# Substitutions in an antibody Fv against a Rhodobacterales nuclease domain-containing protein

The target was a nuclease domain-containing protein from Rhodobacterales, possibly a single domain of it.

Target sequence: MSYYNPHLMTKVVSSHIMKAANGKPCTLRIASFYPGHTCSSDDTTVGCHLSAGGKGTSTKETVLAVSFGCKACHDILDGRDWKRTEYIKEKYPMAFMERVLSSLIETQAMLVDDGLIVVPGAKILRSY

Starting Fv: VH: EVQLVQSGAEVKKPGSSVKVSCKASGGSSNWIADSWVRQAPGQGLEWMGGYFRFLGRTNYAQKFQGRVTITADESTSTAYMELSSLRSEDTAVYYCARMGRGYDSGGRFIFPGFAYWGQGTLVTVSS VL: DIQMTQSPSSLSASVGDRVTITCRASQSIGTDLNWYQQKPGKAPKLLIYDASSLQSGVPSRFSGSGSGTDFTLTISSLQPEDFATYYCQQDNPMVFTFGQGTKLEIK

Backbone model:
């Protein structure tokens, strides 16, 4: 189920944003919900669209809903690693959804840091 | 125990289609995946495609993509596999198989493989 | 699709022998590997799931091991009813594949 209507949403396409994932740490981090699983190495990290439903026909998706996912997490998100996907969604459905939402927020913060998302007039606050 | 009963043997001409049925009965309705697997005479097992119930998806081996369609009728507990554009090399026994829902001793959800198989359906493709 | 390669293609052995059959995946599949036994004219029978878990009703002389790309089925003391063809099968992605099979024959 999707919480947004993709037919009413501006579609933003950017190869620069998708390529910003290369070499980055995984922000999805959903693999560890399955016992003994962990993220793949950072060199597998790609932009992962957070659209509703499974993948069928290849079409470009908006980069406003992107996370940085390693191979293990991307395969789980897209349902290709069906056993981990089913286990996680059945056992930890709330935590899974929360983790995916958090990954979007973390990825947007990284895109702001990279200068790929700009919010004019915004004050960037960091409590390190 | 679930029992999987398949439709009877068929003889088909090249270029036609075949639709094999697989009816589930007698067991728990709690299952997670079905597969269709074929075996040509004297040859090994070949996975054709499957239905993944929780995710609501079908998927197919690349070799059969575009020629195979897997469907189900929930009201009759019957699955179907349709293979189109038949050739002589499609002569084989076709099996349906089911992965039931499993739990270990600690109650953790597990994936116990395909423990349930239909009896097989011989499809012969000849002119 | 992931390729599964079994070794050997056939094997001759005597009752009482220890038998080892191997299976290699073209990419890592974790422990998502099942083993089946098939006798002529019969549907396959599940022996081992999740690389090493013994299916209910299967004799304890059957065992499985391995993870990643290399997997092994072992029969610790071969019995007359064990002469059959054995298949590995991966179920990691939603596109499953079988190995080509290993025929176990009486010596």
């Amino acid at each position: 189920m999707s919480y947004y209507n993709p037919h009413l949403m501006t579609k933003v396409v950017s190869s620069h944003i998708m390529k910003a994932a290369n070499g980055k740490p995984c922000t999805l981090r959903i693999a560890s919900f399955y016992p003994g699983h962990t993220c793949s190495s950072d060199d597998t990290t790609v932009g992962c669209h957070l659209s509703a439903g499974g993948k069928g026909t290849s079409t470009k998706e908006t980069v406003l809903a992107v996370s940085f996912g390693c191979k293990a997490c991307h395969d789980i998100l897209d349902g290709r690693d069906w056993k981990r996907t089913e286990y996680i969604k059945e056992k930890y459905p709330m935590a899974f959804m929360e983790r995916v939402l958090s990954s979007l927020i973390e990825t947007q913060a990284m895109l702001v840091d990279d200068g790929l998302i700009v919010v004019p007039g915004a004050k960037i606050l960091r409590s390190y | 125990e679930v029992q999987l009963v398949q439709s009877g043997a068929e003889v088909k001409k090249p270029g036609s289609s075949v639709k094999v049925s697989c009816k589930a009965s007698g067991g728990s309705s709690n299952w997670i995946a079905d597969s269709w697997v074929r075996q040509a005479p004297g040859q090994g097992l070949e996975w054709m495609g499957g239905y993944f119930r929780f995710l609501g998806r079908t998927n197919y081996a690349q070799k059969f993509q575009g020629r195979v369609t897997i469907t189900a009728d929930e009201s009759t507990s019957t699955a179907y596999m349709e293979l189109s554009s038949l050739r002589s090399e499609d002569t084989a026994v076709y099996y349906c198989a089911r992965m039931g829902r499993g739990y270990d001793s600690g109650g953790r959800f597990i994936f116990p493989g395909f423990a349930y198989w239909g009896q097989g359906t011989l499809v012969t493709v000849s002119s | 699709d992931i390729q599964m390669t079994q070794s050997p293609s056939s094997l001759s052995a005597s009752v009482g022998d220890r038998v080892t059959i191997t299976c290699r995946a073209s990419q890592s599949i974790g422990t998502d590997l099942n083993w089946y036994q098939q006798k002529p004219g019969k549907a396959p029978k599940l022996l081992i799931y999740d690389a090493s878990s013994l299916q209910s009703g299967v004799p304890s002389r059957f065992s499985g091991s391995g993870s990643g790309t290399d997997f092994t089925l072992t029969i610790s003391s071969l019995q007359p009813e064990d002469f059959a063809t054995y298949y590995c099968q991966q179920d990691n992605p939603m596109v499953f594949t079988f190995g080509q099979g290993t025929k176990l024959e009486i010596k």

The site centered on a helical stretch from Trp82 to Lys91, with the preceding loop (Gly79 to Asp81), helical residues around Asp75 and a loop bearing His37. At the start, both binder chains surrounded Trp82, while the heavy chain reached toward Glu90 and light-chain aspartates paired with Lys83 and Arg84.

Every structure and binding effect here was computed, not measured. Binder residues carry H: or L: for the heavy or light chain and are numbered sequentially along each; unprefixed residues belong to the target. Each step was made on, and compared with, the working design, the best one up to that point.

1. H:R108T, in CDR-H3, was predicted to bind more weakly and was set aside. H:Arg108 had rested against Tyr87, whereas threonine made no lasting contact with the target. The short side chain probably could not replace that packing.

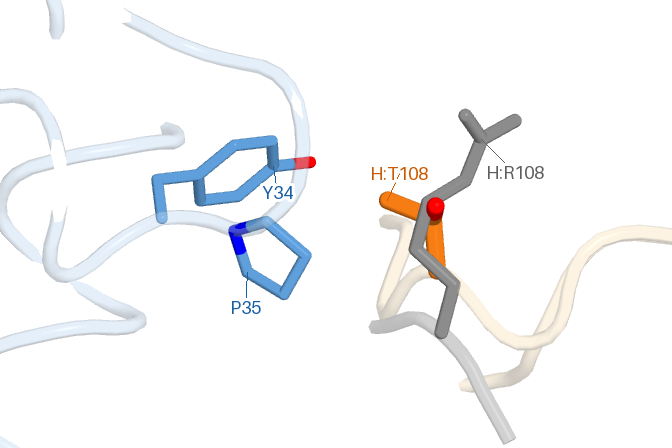
H:R108T near Tyr34 and Pro35, with the old binder overlaid on the new pose, the old side chain gray, the new one orange and target residues blue. Throughout, dashed lines are the polar contacts of just the one model drawn; some don't hold up in repeat predictions, and the text doesn't count them.

2. H:R108D with L:N92Y, in CDR-L3, improved predicted binding, and both entered the working design. H:Asp108 kept the packing on Tyr87, hydrogen-bonded to it and formed a salt bridge with Lys91, which arginine's positive charge could not do. L:Asn92 had only grazed the site, but the longer tyrosine lay against Asp81 and hydrogen-bonded to Asp75. These gains seemingly outweighed the loss of H:Ile32 packing on Trp82 and a backbone bond between L:Met94 and Arg80, though neither substitution was tested alone.

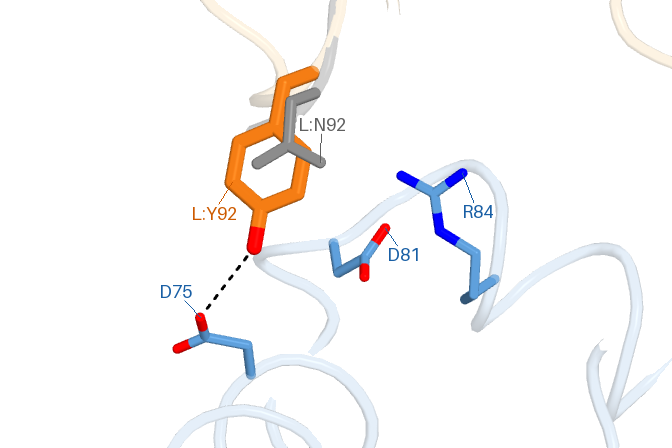
L:N92Y with target Asp75, Asp81 and Arg84.

3. With L:P93T and L:M94R, both in CDR-L3, predicted binding was essentially unchanged, so the pair was not kept. L:Pro93 had hardly met the target, while threonine made a backbone hydrogen bond to Trp82. L:Arg94 packed on Trp82 as methionine had and also bonded to the Gly79 backbone. New hydrogen bonds need not pay, perhaps because polar groups give up water to form them.

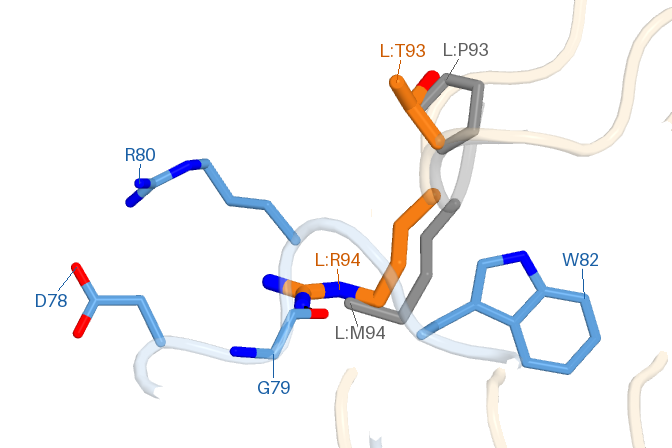
L:M94R and L:P93T with target Asp78, Gly79, Arg80 and Trp82.

4. The combination of H:L55F, L:G30Y and L:P93T was predicted to bind more tightly and became the working design. In CDR-H2, H:Phe55 extended leucine's contact with Trp82 to include Thr85. In CDR-L1, L:Tyr30 reached His37, where glycine had offered no side chain. L:Thr93, like proline, only brushed Arg80 and Trp82. Broader aromatic packing was a plausible cause, although the credit could not be divided.

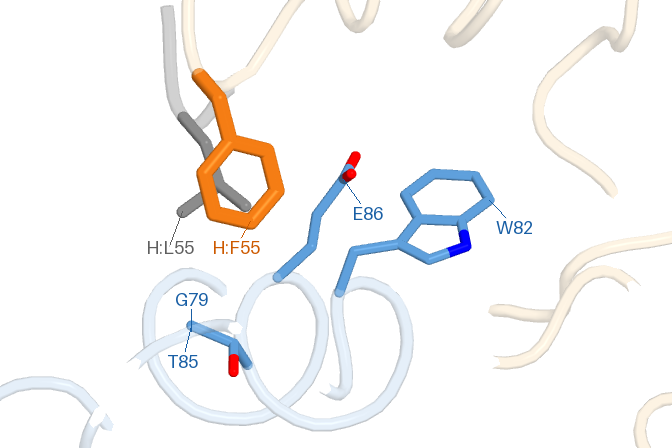
H:L55F with target Gly79, Trp82, Thr85 and Glu86.

5. H:I32Y in CDR-H1 and H:F52Y in CDR-H2 together reduced predicted binding and were dropped. H:Tyr32 packed on Glu86, which isoleucine had only skimmed, but H:Tyr52 lost phenylalanine's contact with Trp82. The added hydroxyl may have fitted poorly beside the tryptophan, though its effect was not isolated.

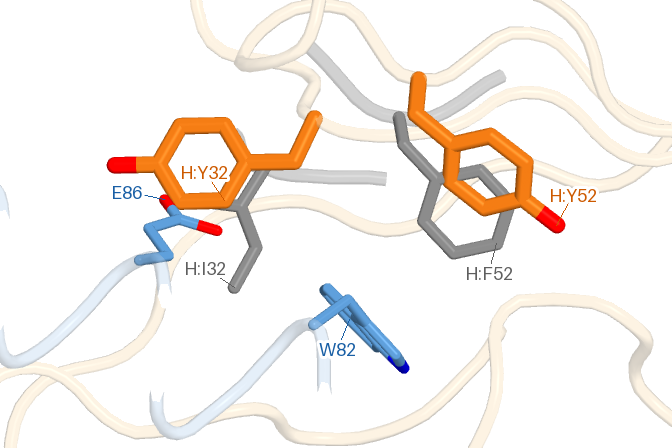
H:I32Y and H:F52Y with target Trp82 and Glu86.

6. H:F54D, L:D32P and L:M94E reduced predicted binding sharply and were discarded. The complex could not be modelled reliably, leaving only the old contacts to interpret. H:Phe54 in CDR-H2 had covered Glu86, Lys89 and Glu90; L:Asp32 in CDR-L1 had paired with Lys83 and Arg84; and L:Met94 had lain against Trp82. Removing those salt bridges while placing carboxylates at packing positions was probably too disruptive.

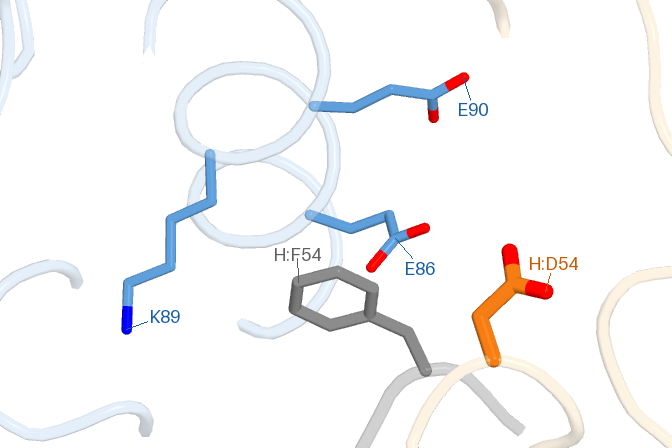
H:F54D with target Glu86, Lys89 and Glu90.

7. L:M94R, this time alone, was predicted to bind more tightly and was carried forward. Arginine packed on Trp82, just as methionine had, so the contacts did not explain the gain. A positive side chain can interact favorably with an aromatic ring, but the neutral result of step 3 suggested that any benefit depended on the surrounding substitutions.

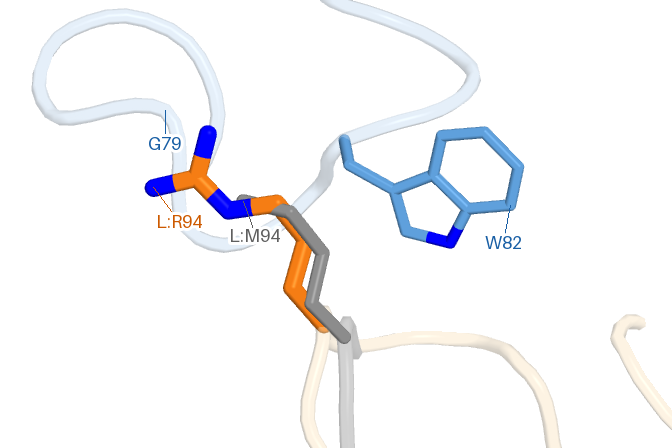
L:M94R with target Gly79 and Trp82.

8. For L:T31S, L:D91P and L:Y92L, predicted binding was greatly reduced, and none was retained. No trustworthy arrangement of the complex emerged. L:Thr31 in CDR-L1 had been marginal, but L:Asp91 in CDR-L3 had made a salt bridge with Lys83 and a backbone bond to Trp82, and L:Tyr92 had bonded to Asp75. Proline lacks the charge and constrains the backbone, while leucine lacks the hydroxyl, so either could have contributed.

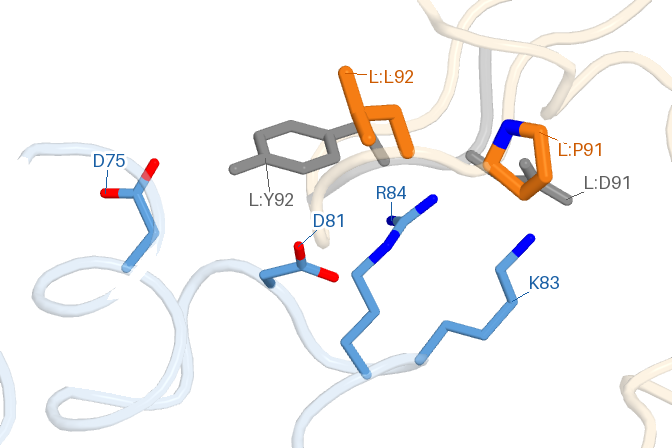
L:Y92L and L:D91P with target Asp75, Asp81, Lys83 and Arg84.

9. L:Y30R was predicted to bind more weakly, and the tyrosine stayed. Arginine gave up His37 for a salt bridge with Asp81, but also lay against the like-charged Arg84. L:Asp32 lost its bridge to Arg84 and L:Tyr92 its bond to Asp75. The new charge apparently disturbed an existing network, a cost not offset by a new L:Thr93 backbone bond to Trp82 or by L:Asp32 no longer crowding Asp81.

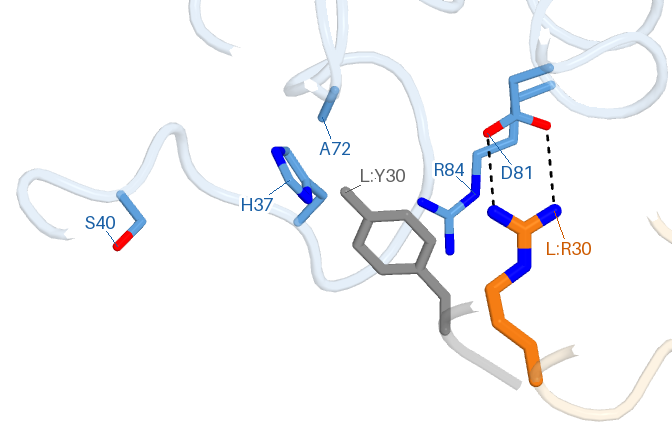
L:Y30R with target His37, Ser40, Ala72, Asp81 and Arg84.

10. Pairing H:F111L, in CDR-H3, with L:Y30R gave much weaker predicted binding, and the pair was rejected. L:Arg30 disturbed the same network as before. H:Leu111 still met Trp82, Lys83 and Glu86, but lost the ring's contact with Tyr87. Because the decline exceeded that of step 9, the phenylalanine probably mattered in its own right.

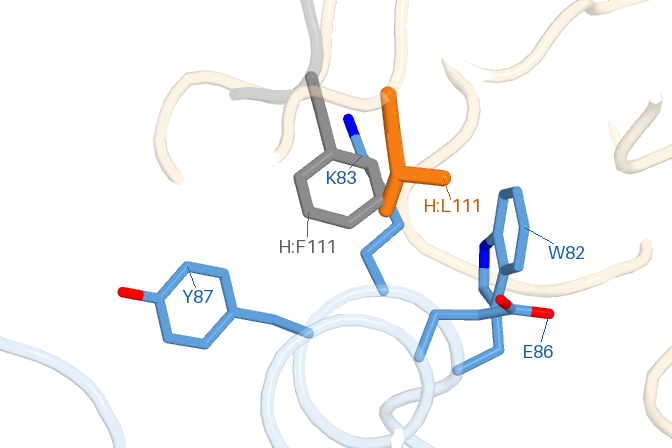
H:F111L with target Trp82, Lys83, Glu86 and Tyr87.

11. H:D108T with H:F111L was predicted to bind far more weakly and was not adopted. The new contacts were too uncertain to read. Both original residues had packed on Tyr87, and H:Asp108 had also hydrogen-bonded to it and paired with Lys91. Together with steps 1 and 10, this suggested that CDR-H3 depended on its hold on this end of the helix.

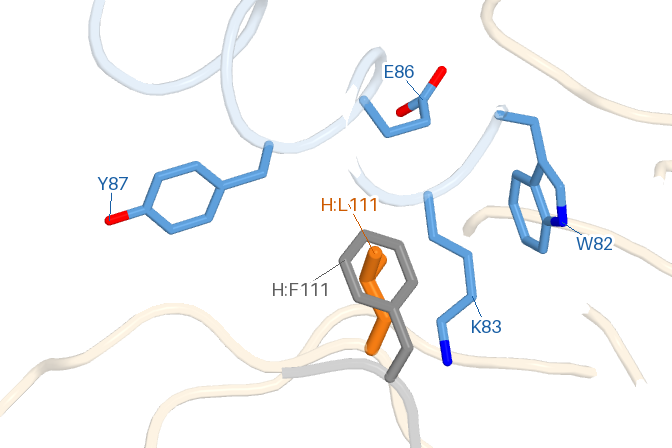
H:F111L with target Trp82, Lys83, Glu86 and Tyr87.

12. Predicted binding fell steeply with H:F54I and L:Y92S, leaving the working design as it was. H:Ile54 retained Glu86 but lost Lys89. L:Ser92 only grazed the site, without tyrosine's packing on Asp81 or its bond to Asp75. Serine has a hydroxyl too, but presumably lacked the reach to use it.

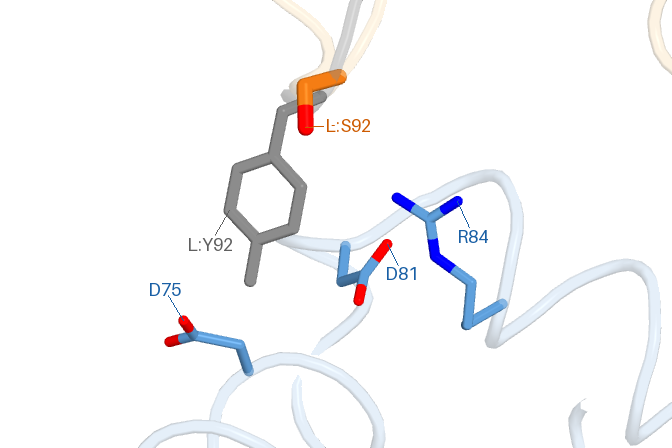
L:Y92S with target Asp75, Asp81 and Arg84.

13. H:F54I alone reduced predicted binding and was also left behind. Again the Lys89 contact disappeared, suggesting that a broad ring spanned the aliphatic parts of Glu86 and Lys89 better than a branched side chain. The L:Thr93 backbone bond to Trp82 appeared here, as in step 12, without rescuing either design. The milder decline implied that losing L:Tyr92 had carried a cost of its own.

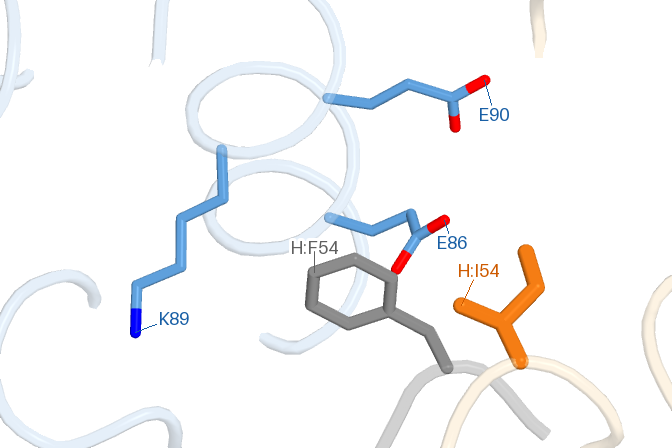
H:F54I with target Glu86, Lys89 and Glu90.

14. H:F109I, in CDR-H3, left predicted binding about the same, and phenylalanine was retained. Both residues packed on Tyr87. Hydrophobic contact seemed sufficient here, with no evident need for a ring.

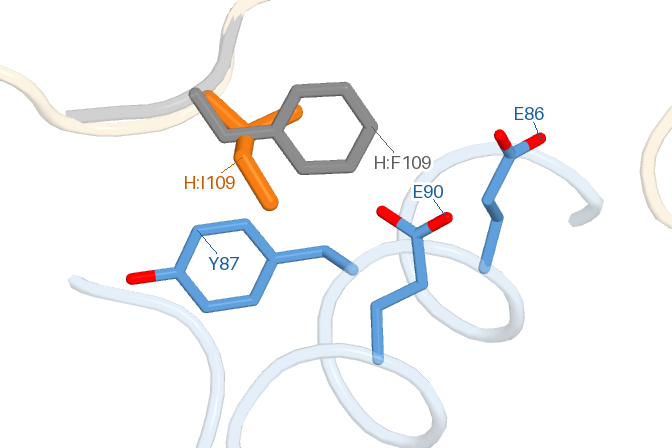
H:F109I with target Glu86, Tyr87 and Glu90.

15. H:F55T was predicted to bind more weakly and was not kept. Threonine lost the packing on Trp82 and Thr85 and merely brushed Glu86. H:Phe54 also left Lys89, while H:Phe111 and H:Arg101 lost their packing and salt bridge, respectively, with Glu86, which now paired with L:Arg94. The large ring may therefore have helped seat its neighbors along the helix.

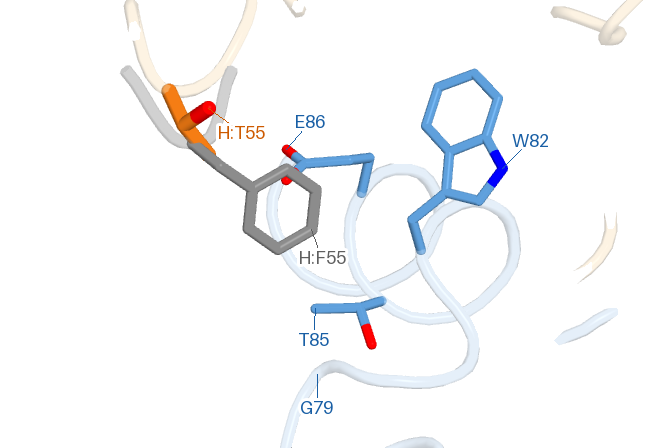
H:F55T with target Gly79, Trp82, Thr85 and Glu86.

16. H:M99W in CDR-H3 with L:F96R in CDR-L3 reduced predicted binding, and neither was adopted. Both positions packed on Trp82 before and after, and L:Tyr92 and L:Thr93 gained backbone bonds to it, so the contacts did not account for the decline. Extra bulk or a partly buried charge may have been unfavorable.

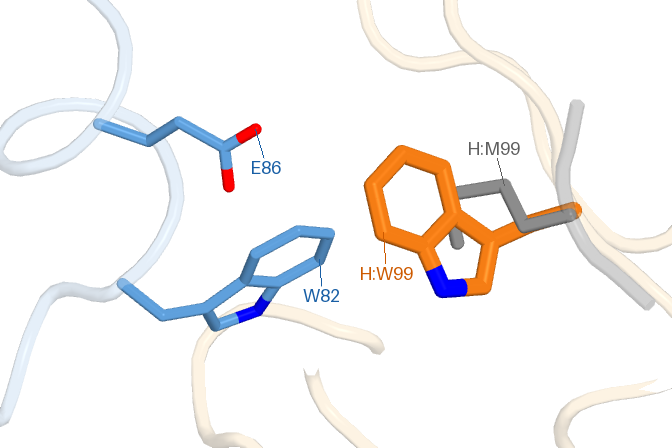
H:M99W with target Trp82 and Glu86.

The best design overall came from step 7 and carried H:L55F, H:R108D, L:G30Y, L:N92Y, L:P93T and L:M94R. It was predicted to bind much more tightly than the starting Fv, and its interface was modelled with confidence.

Final Fv: VH: EVQLVQSGAEVKKPGSSVKVSCKASGGSSNWIADSWVRQAPGQGLEWMGGYFRFFGRTNYAQKFQGRVTITADESTSTAYMELSSLRSEDTAVYYCARMGRGYDSGGDFIFPGFAYWGQGTLVTVSS VL: DIQMTQSPSSLSASVGDRVTITCRASQSIYTDLNWYQQKPGKAPKLLIYDASSLQSGVPSRFSGSGSGTDFTLTISSLQPEDFATYYCQQDYTRVFTFGQGTKLEIK

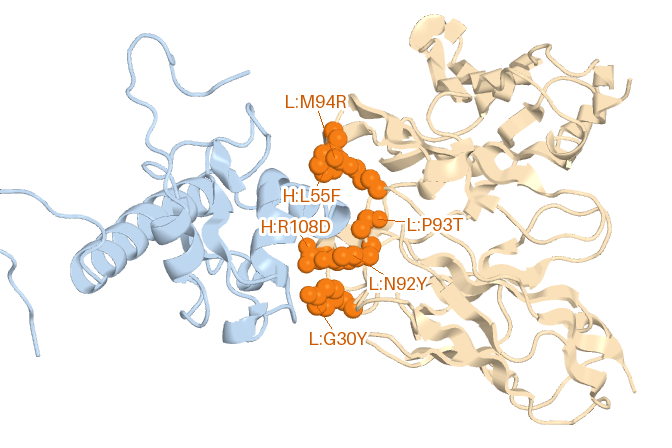
The whole final complex, with the target pale blue, the binder pale orange and side chains that differ from the start as orange spheres.

Taken together, the predictions favored a largely hydrophobic enclosure for Trp82, built from H:Ile32, H:Phe52, H:Phe55, H:Met99, H:Phe111 and L:Phe96, with L:Arg94 alongside. Phenylalanines at H:54, H:55 and H:111 covered the helix, whereas H:109 accepted isoleucine. Tyrosines at L:30 and L:92 supplied the reach to His37 and Asp75. The favored designs also matched the helix's charges, with L:Asp32 and L:Asp91 at Lys83, L:Asp32 also at Arg84, H:Asp108 at Lys91 and H:Arg101 at Glu86.

The predictions argued against shrinking the rings at H:54, H:55, H:111 or L:92, placing threonine at H:108, or putting arginine at L:30 beside Arg84. Combinations that replaced the light-chain aspartates with proline or altered the core around Trp82 also fared poorly, though individual blame remained uncertain. An added hydrogen bond or salt bridge was not enough to improve predicted binding when established contacts were already doing the work.